# Tuning a nanobody against a PIN domain protein

A histidine on a helix of the target lay where the starting nanobody's CDR1, CDR3 and framework converged. The target was a PIN domain-containing protein from Gammaproteobacteria, possibly just one domain of it.

Target sequence: MNWFVDTSALVKLYHQEIGTNNFVNSLHQQDNLVITITDISIIECHSALMKRVRIGEMSLKNVREALTLFEQEIEKFHLVEVDVFAKEFAKHLLNKIAHQRNLATLDAMQLATAILSHQTKTIDYFVACDNRLLNFAKQYFKTFNPEIESI

Starting nanobody: QVQLQESGGGLVQAGGSLRLSCAASGSTSSIFLSGWYRQAPGKEREFVATIRNGVPTFYADSVKGRFTISRDNAKNTVYLQMNSLKPEDTAVYYCAVLARGPDNPHRLQSYWGQGTQVTVSS

Co-folded model of the target and the binder:
Amino acid sequence: MNWFVDTSALVKLYHQEIGTNNFVNSLHQQDNLVITITDISIIECHSALMKRVRIGEMSLKNVREALTLFEQEIEKFHLVEVDVFAKEFAKHLLNKIAHQRNLATLDAMQLATAILSHQTKTIDYFVACDNRLLNFAKQYFKTFNPEIESI
Amino acid sequence: QVQLQESGGGLVQAGGSLRLSCAASGSTSSIFLSGWYRQAPGKEREFVATIRNGVPTFYADSVKGRFTISRDNAKNTVYLQMNSLKPEDTAVYYCAVLARGPDNPHRLQSYWGQGTQVTVSS
């Protein structure tokens, strides 16, 4: 089982919020699970957790502890580089589909990397909590949104 | 492999307290996530609490403020302190861990204990 985990879902391991219980429960239901993230997911996770401070959901102390844990745990994830080919494919996705629906630059890079990575190592689920991203991802992958389901 | 042994279950009056223990043995340095789950008769197994390497701790809404999960790293033991127990807390309590498998450092595998019965009488 290989999950490509977008930052919108990944942060639920480090801050209890909507979807955390489903995500943790679903993790325990899997045999031989690989969690795949990208190198830009590292930066995104720092940004997303700091946002929780700005909106009053976490203290700065708790975010610093969560980020320390996240940095220690990166070695447990399968880390994929957003390379030149992923960036070129992200431009293609943006040119072809984003004029009608909003797809953020980082989401396009995540999706492009997942599609290219799938060619060499099967991705069983694309895991995210953003409905716009999931609507694009459904064309290529099974999806899992822990805010609405368990698997 | 990781092996888990729960203990500390039993019969208690409503409003009472119990402390569950989960002793881990085997490849315990590979453990990523530890938690407690429970299954009441005729119901699905539900999440109770999780702990990482001390923090963060996460709780189900139904137990938050009454239950406390903790870890003793020296003993490879996770605890669940259950206070202000209610008849609704009656269930088999399972310890579970998510740990790295033996053949790939990125492959995570679930291990479950056999469960310990908690019965809360009114």
């Amino acid at each position: 089982m290989n999950w490509f985990v977008d930052t919108s879902a990944l942060v639920k391991l480090y801050h209890q919020e909507i979807g955390t219980n489903n995500f943790v429960n679903s993790l325990h239901q899997q045999d031989n699970l690989v969690i795949t993230i990208t190198d830009i997911s590292i930066i995104e996770c720092h940004s997303a957790l700091m946002k929780r401070v700005r909106i009053g959901e976490m203290s700065l102390k708790n975010v610093r502890e969560a980020l320390t844990l996240f940095e220690q745990e990166i070695e447990k994830f399968h880390l994929v580089e957003v390379d030149v080919f992923a960036k070129e494919f992200a431009k293609h996705l943006l040119n072809k589909i984003a004029h009608q629906r909003n797809l953020a630059t980082l989401d396009a890079m995540q999706l492009a990397t997942a599609i290219l990575s799938h060619q060499t190592k099967t991705i069983d689920y694309f895991v995210a909590c953003d409905n716009r991203l999931l609507n694009f991802a459904k064309q290529y992958f099974k999806t899992f949104n822990p805010e609405i389901e368990s698997i | 492999q990781v092996q888990l042994q729960e203990s500390g279950g039993g019969l208690v009056q409503a409003g009472g307290s119990l402390r569950l223990s989960c002793a881990a043995s085997g490849s315990t340095s590979s453990i990523f996530l530890s938690g407690w789950y429970r299954q009441a008769p005729g119901k699905e197994r539900e999440f109770v609490a999780t702990i990482r390497n001390g923090v963060p701790t996460f709780y189900a809404d139904s137990v938050k403020g009454r239950f406390t999960i903790s870890r003793d790293n020296a003993k490879n033991t996770v605890y669940l302190q259950m206070n202000s127990l209610k008849p609704e807390d009656t269930a088999v309590y399972y310890c579970a861990v998510l740990a790295r498998g033996p053949d790939n450092p990125h492959r995570l595998q679930s291990y479950w204990g056999q469960g310990t019965q908690v019965t809360v009488s009114s």

Every structure and outcome here is a prediction model's plausible estimate, and none was measured. Residues are numbered sequentially along each chain, without an antibody numbering scheme. Each round made substitutions in the parent, the best nanobody so far.

## Round 1: F32H, R52S and F58S

In CDR1, F32 rested against target E73, K76 and F77. In CDR2, R52 formed a salt bridge with target E73, touched L69 and hydrogen-bonded to the L13 backbone, while F58 covered target L13 through Q16 and T20.

Predicted binding was greatly reduced, and the variant could not be placed reliably on the target. Losing both phenyl rings and a charge probably removed too much, though their individual effects were not separated.

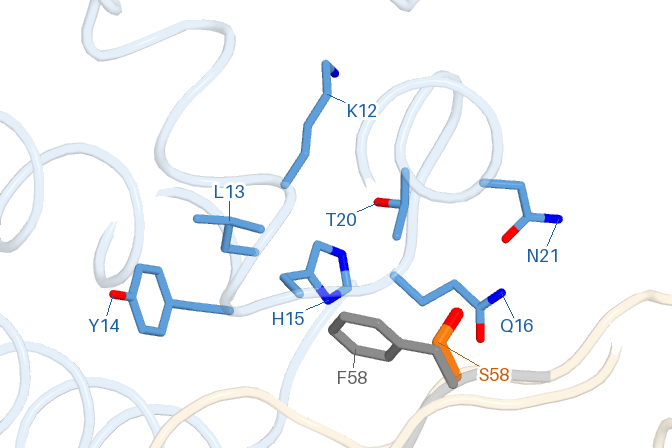
F58S, overlaid on the parent's pose near target L13 through Q16, with the old side chain gray, the new one orange and target residues blue. In every panel, a dashed line is a polar contact in that particular model; the discussion ignores those that don't recur across predictions.

## Round 2: R52N, V55A and F58W

R52 and F58 were changed again, along with their CDR2 neighbor V55, which only grazed target E65 and L69.

This variant was predicted to bind more weakly. N52 reached target E73 with a hydrogen bond instead of a salt bridge, and W58 missed target Y14 and H15. Either loss could have contributed.

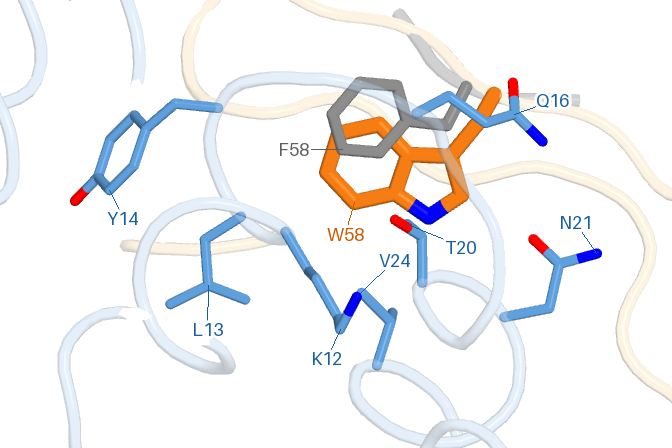
F58W beside target L13, Y14, Q16 and T20.

## Round 3: F58L

Leucine replaced the ring covering target L13 through Q16 and T20.

The result was inferior by the score. L58 retained only target Q16 and T20, suggesting that hydrophobic character alone could not stand in for phenylalanine.

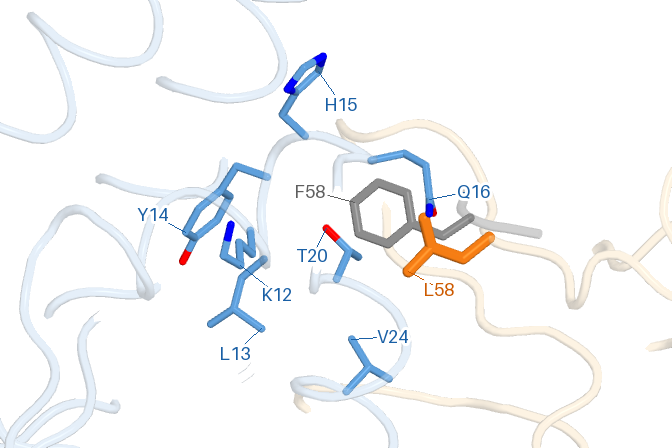
F58L near target L13 through Q16 and T20.

## Round 4: T50Y

The small CDR2 residue T50, lying against target V24, became a bulky tyrosine.

Predicted binding was reduced. Y50 still touched V24, and binder G54 and V55 gained contacts around target A66. The loop may have shifted to accommodate the ring, but the contacts did not explain the decline.

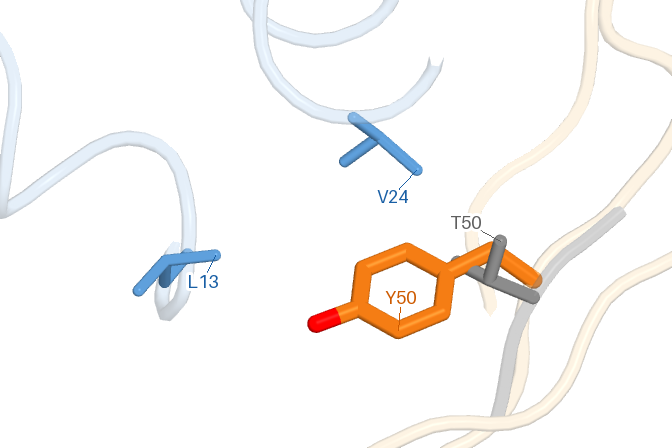
T50Y with target L13 and V24.

## Round 5: L108F

In CDR3, L108 made backbone hydrogen bonds with target N32 and L33, and its side chain met target L33 and I35.

The variant was predicted to bind more tightly and became the parent. F108 kept those interactions and reached target K76, as did binder R100. The larger ring probably filled the space between the target's strand and helix more fully.

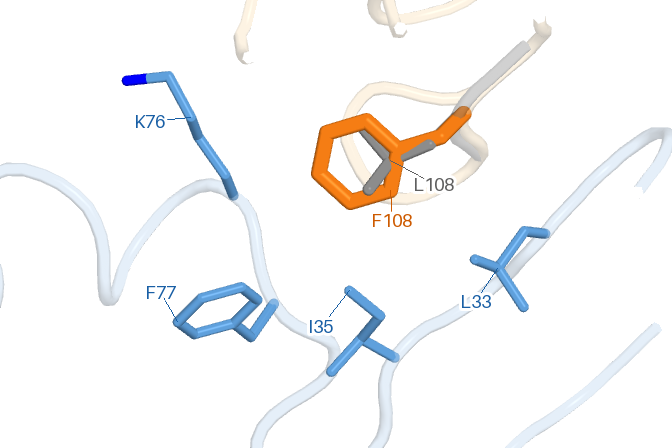
L108F among target L33, I35, K76 and F77.

## Round 6: F58N

A small, polar asparagine replaced the phenyl ring over target L13 through Q16 and T20.

Predicted binding was essentially unchanged, and the parent was kept. N58 touched only Q16, while binder Y59 moved its backbone hydrogen bond from target Q16 to N21, and binder L33 met target V24. These adjustments may have offset the lost packing.

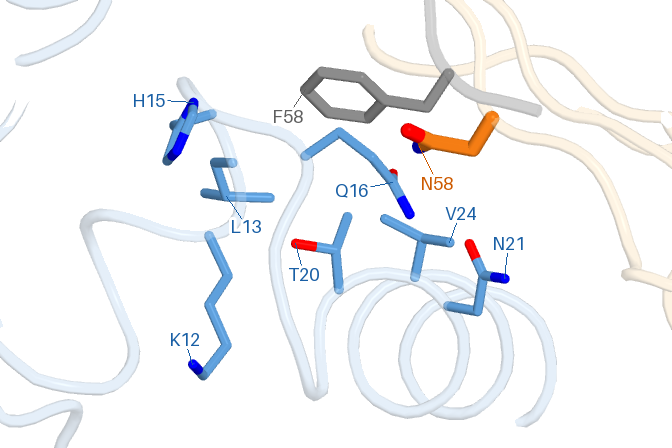
F58N near target Q16, N21 and V24.

## Round 7: F58Y

Tyrosine added a hydroxyl to the same ring on the same target patch.

By the score, this design was inferior. Y58 contacted only Q16, and binder Y59 lost its hydrogen bond without finding another. The hydroxyl may have displaced the ring without the compensation seen for asparagine.

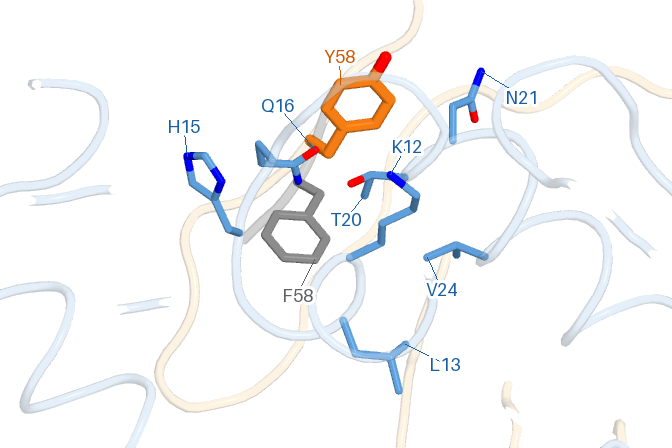
F58Y beside target L13, H15, Q16 and T20.

## Round 8: F32N

Asparagine replaced the CDR1 ring that lay against target E73, K76 and F77.

The variant was predicted to bind far more weakly. The new side chain merely brushed K76, and binder F108 lost its packing against target L33. This single substitution suggested that the buried surface of F32 was a major support of the interface.

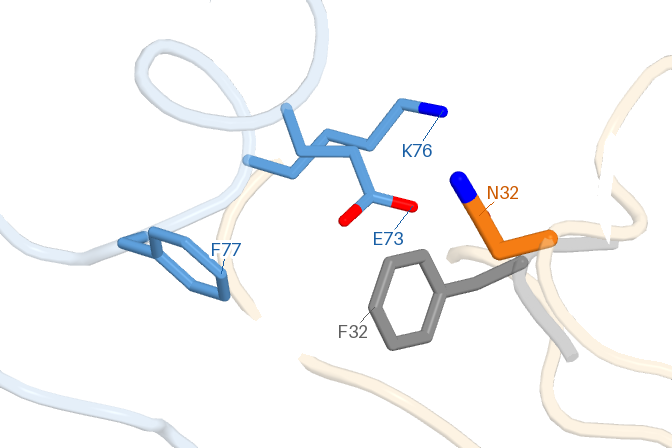
F32N facing target E73, K76 and F77.

## Round 9: G54N, P56I and R107T

In the parent's CDR2, G54 had no consistent partner and P56 touched target L69. In CDR3, R107 leaned on target N32.

Predicted binding was improved, and all three substitutions were carried forward. I56 spanned target Y14, A66 and L69, whereas N54 remained unengaged and T107 kept the N32 contact. Binder R100 lost a salt bridge to target E75. Broader hydrophobic packing by isoleucine was a plausible source of the gain, but no variant isolated it.

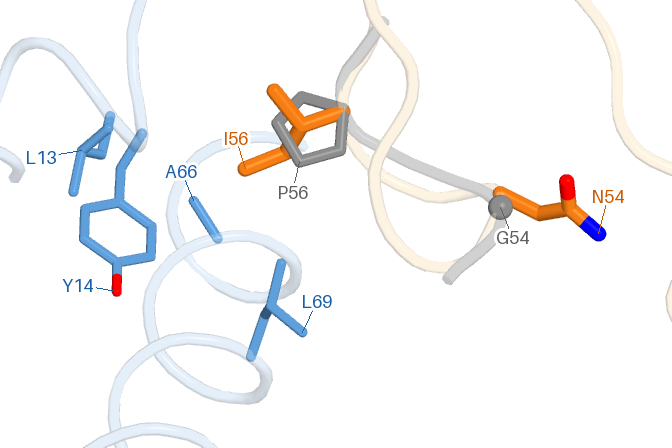
P56I and G54N with target Y14, A66 and L69.

## Round 10: T107L

The newly introduced T107, touching target N32, became leucine.

The variant was about level with the parent by the score, so threonine stayed. L107 also met N32, and binder Q109 rearranged its hydrogen bonds. Side chains of quite different chemistry had now made this contact, suggesting a permissive position.

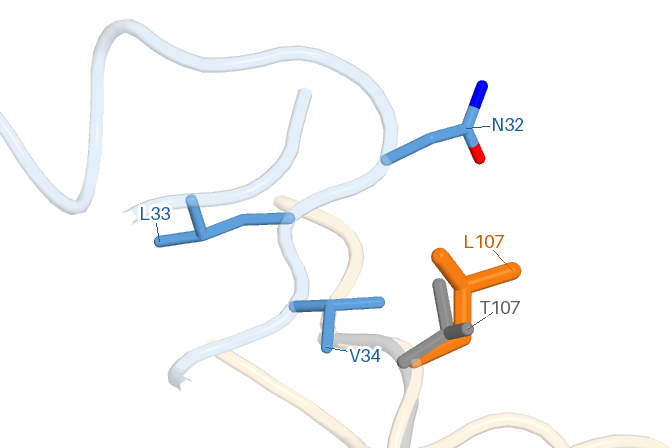
T107L along target N32, L33 and V34.

## Round 11: R52K

R52 paired with target E73, lay against L13, Y14 and L69, and hydrogen-bonded to the L13 backbone. Lysine offered the same charge on a slimmer side chain.

This design was superior by the score and became the parent. K52 gave up the hydrogen bond but kept the salt bridge and packing, while binder F32 gained contact with target L13. The smaller charged group may have let its neighbors settle closer.

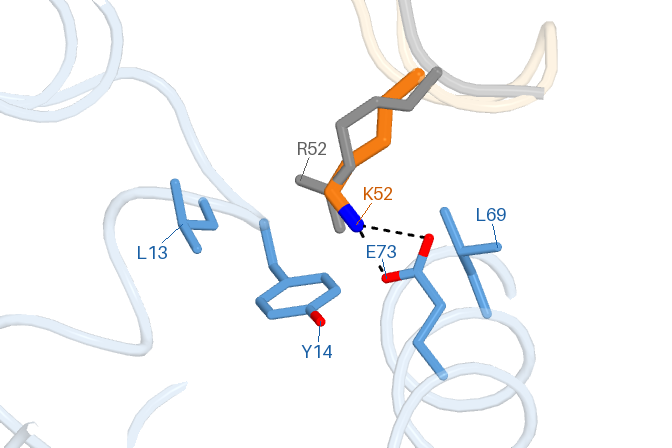
R52K among target L13, Y14, L69 and E73.

## Round 12: L33W, V55S and F58V

Binder L33 in CDR1 now only skimmed target V24, L27 and H28. V55 touched target E65, and the patch under F58 extended to target V24.

Weaker binding was predicted. W33 reached target L13 and V24, but S55 had no lasting contact, V58 met only target Q16 and N21, and framework W112 left target H28. The losses apparently outweighed any gain, although no single substitution could be blamed.

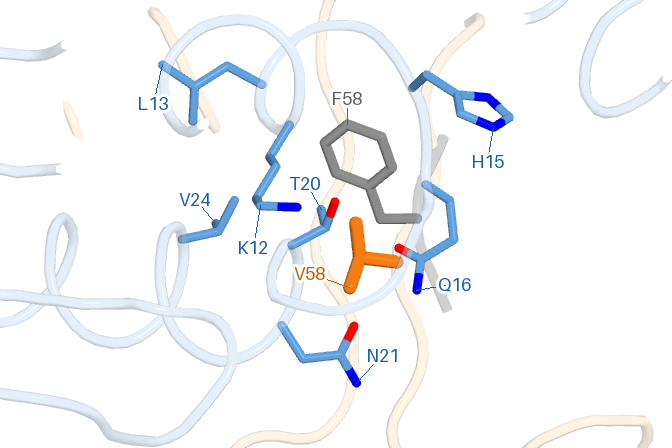
F58V near target Q16, N21 and V24.

## Round 13: I56H

Histidine replaced the isoleucine lying across target Y14, A66 and L69.

Predicted binding was reduced. H56 touched the same residues, but K52 lost target L69, and F58 lost target H15 and V24. A flat, polar ring probably suited this hydrophobic patch less well and disturbed nearby packing.

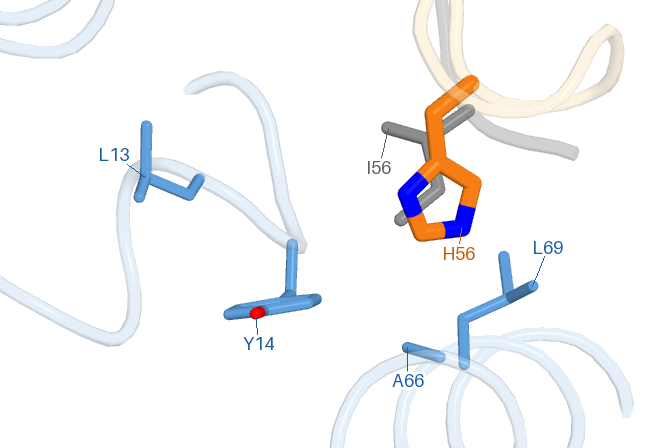
I56H against target Y14, A66 and L69.

## Round 14: N53K

N53 in CDR2, resting on target L69, became a positively charged lysine.

There was no appreciable change in predicted binding, and the parent stayed. K53 scarcely reached L69 and formed no salt bridge, suggesting that the original contact contributed little.

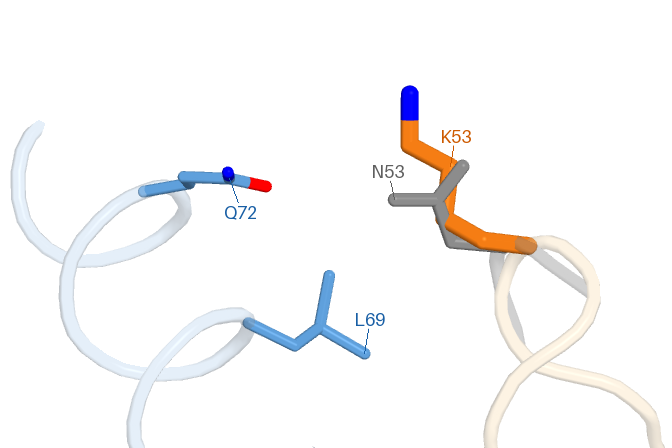
N53K near target L69 and Q72.

## Round 15: K52N, F58E and Q109G

K52 held the salt bridge to target E73, and F58 covered the patch around target L13. In CDR3, Q109 hydrogen-bonded to target D31 and the N32 backbone.

The variant was far inferior by the score, and no dependable complex emerged. Removing the charge pair, putting an acid in place of a ring and deleting a hydrogen-bonding side chain could each have mattered.

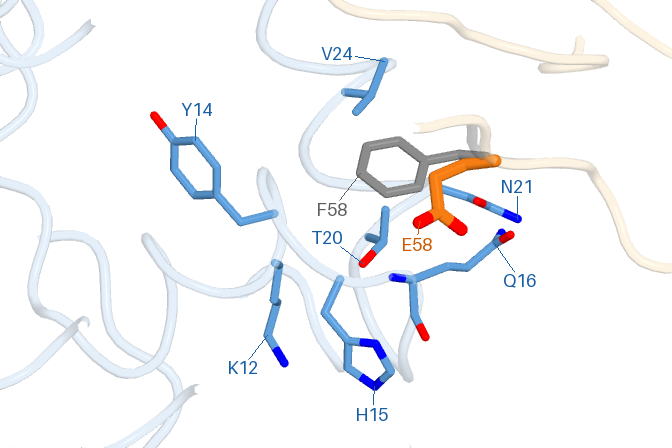
F58E, overlaid on the parent's pose near target Y14, H15, Q16 and T20.

## Round 16: N53Q

Glutamine lengthened the amide side chain that touched target L69.

Predicted binding was about the same, so asparagine was retained. Like lysine, Q53 only brushed L69, again pointing to a tolerant position.

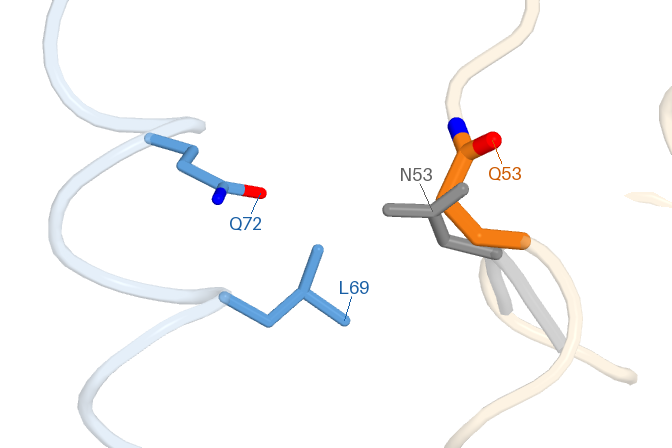
N53Q beside target L69 and Q72.

## The resulting design

The best design came from round 11 and carried R52K, G54N, P56I, R107T and L108F. It was predicted to bind far more tightly than the starting nanobody, with a confidently modelled interface.

Final sequence: QVQLQESGGGLVQAGGSLRLSCAASGSTSSIFLSGWYRQAPGKEREFVATIKNNVITFYADSVKGRFTISRDNAKNTVYLQMNSLKPEDTAVYYCAVLARGPDNPHTFQSYWGQGTQVTVSS

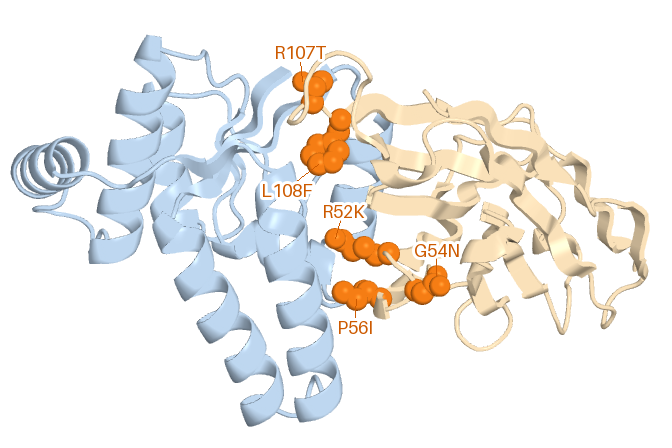
The final complex, with the target pale blue, the binder pale orange and side chains that differ from the start as orange spheres.

## What this target wants from a binder

The predictions favored phenylalanines at binder positions 32 and 108, against target K76 and F77, and a positive charge at 52, preferably lysine, opposite target E73. At 56, they preferred aliphatic isoleucine to histidine over target Y14, A66 and L69. Phenylalanine at 58 gave the broadest coverage around target L13 through Q16, and only asparagine matched it by the score. Positions 53 and 107 accepted the alternatives tried, while the framework contacts with target H28 went untested.

The predictions argued against a small polar residue at 32, a bulky tyrosine at 50, leucine or tyrosine at 58, and combinations that removed both the charge at 52 and the ring at 58.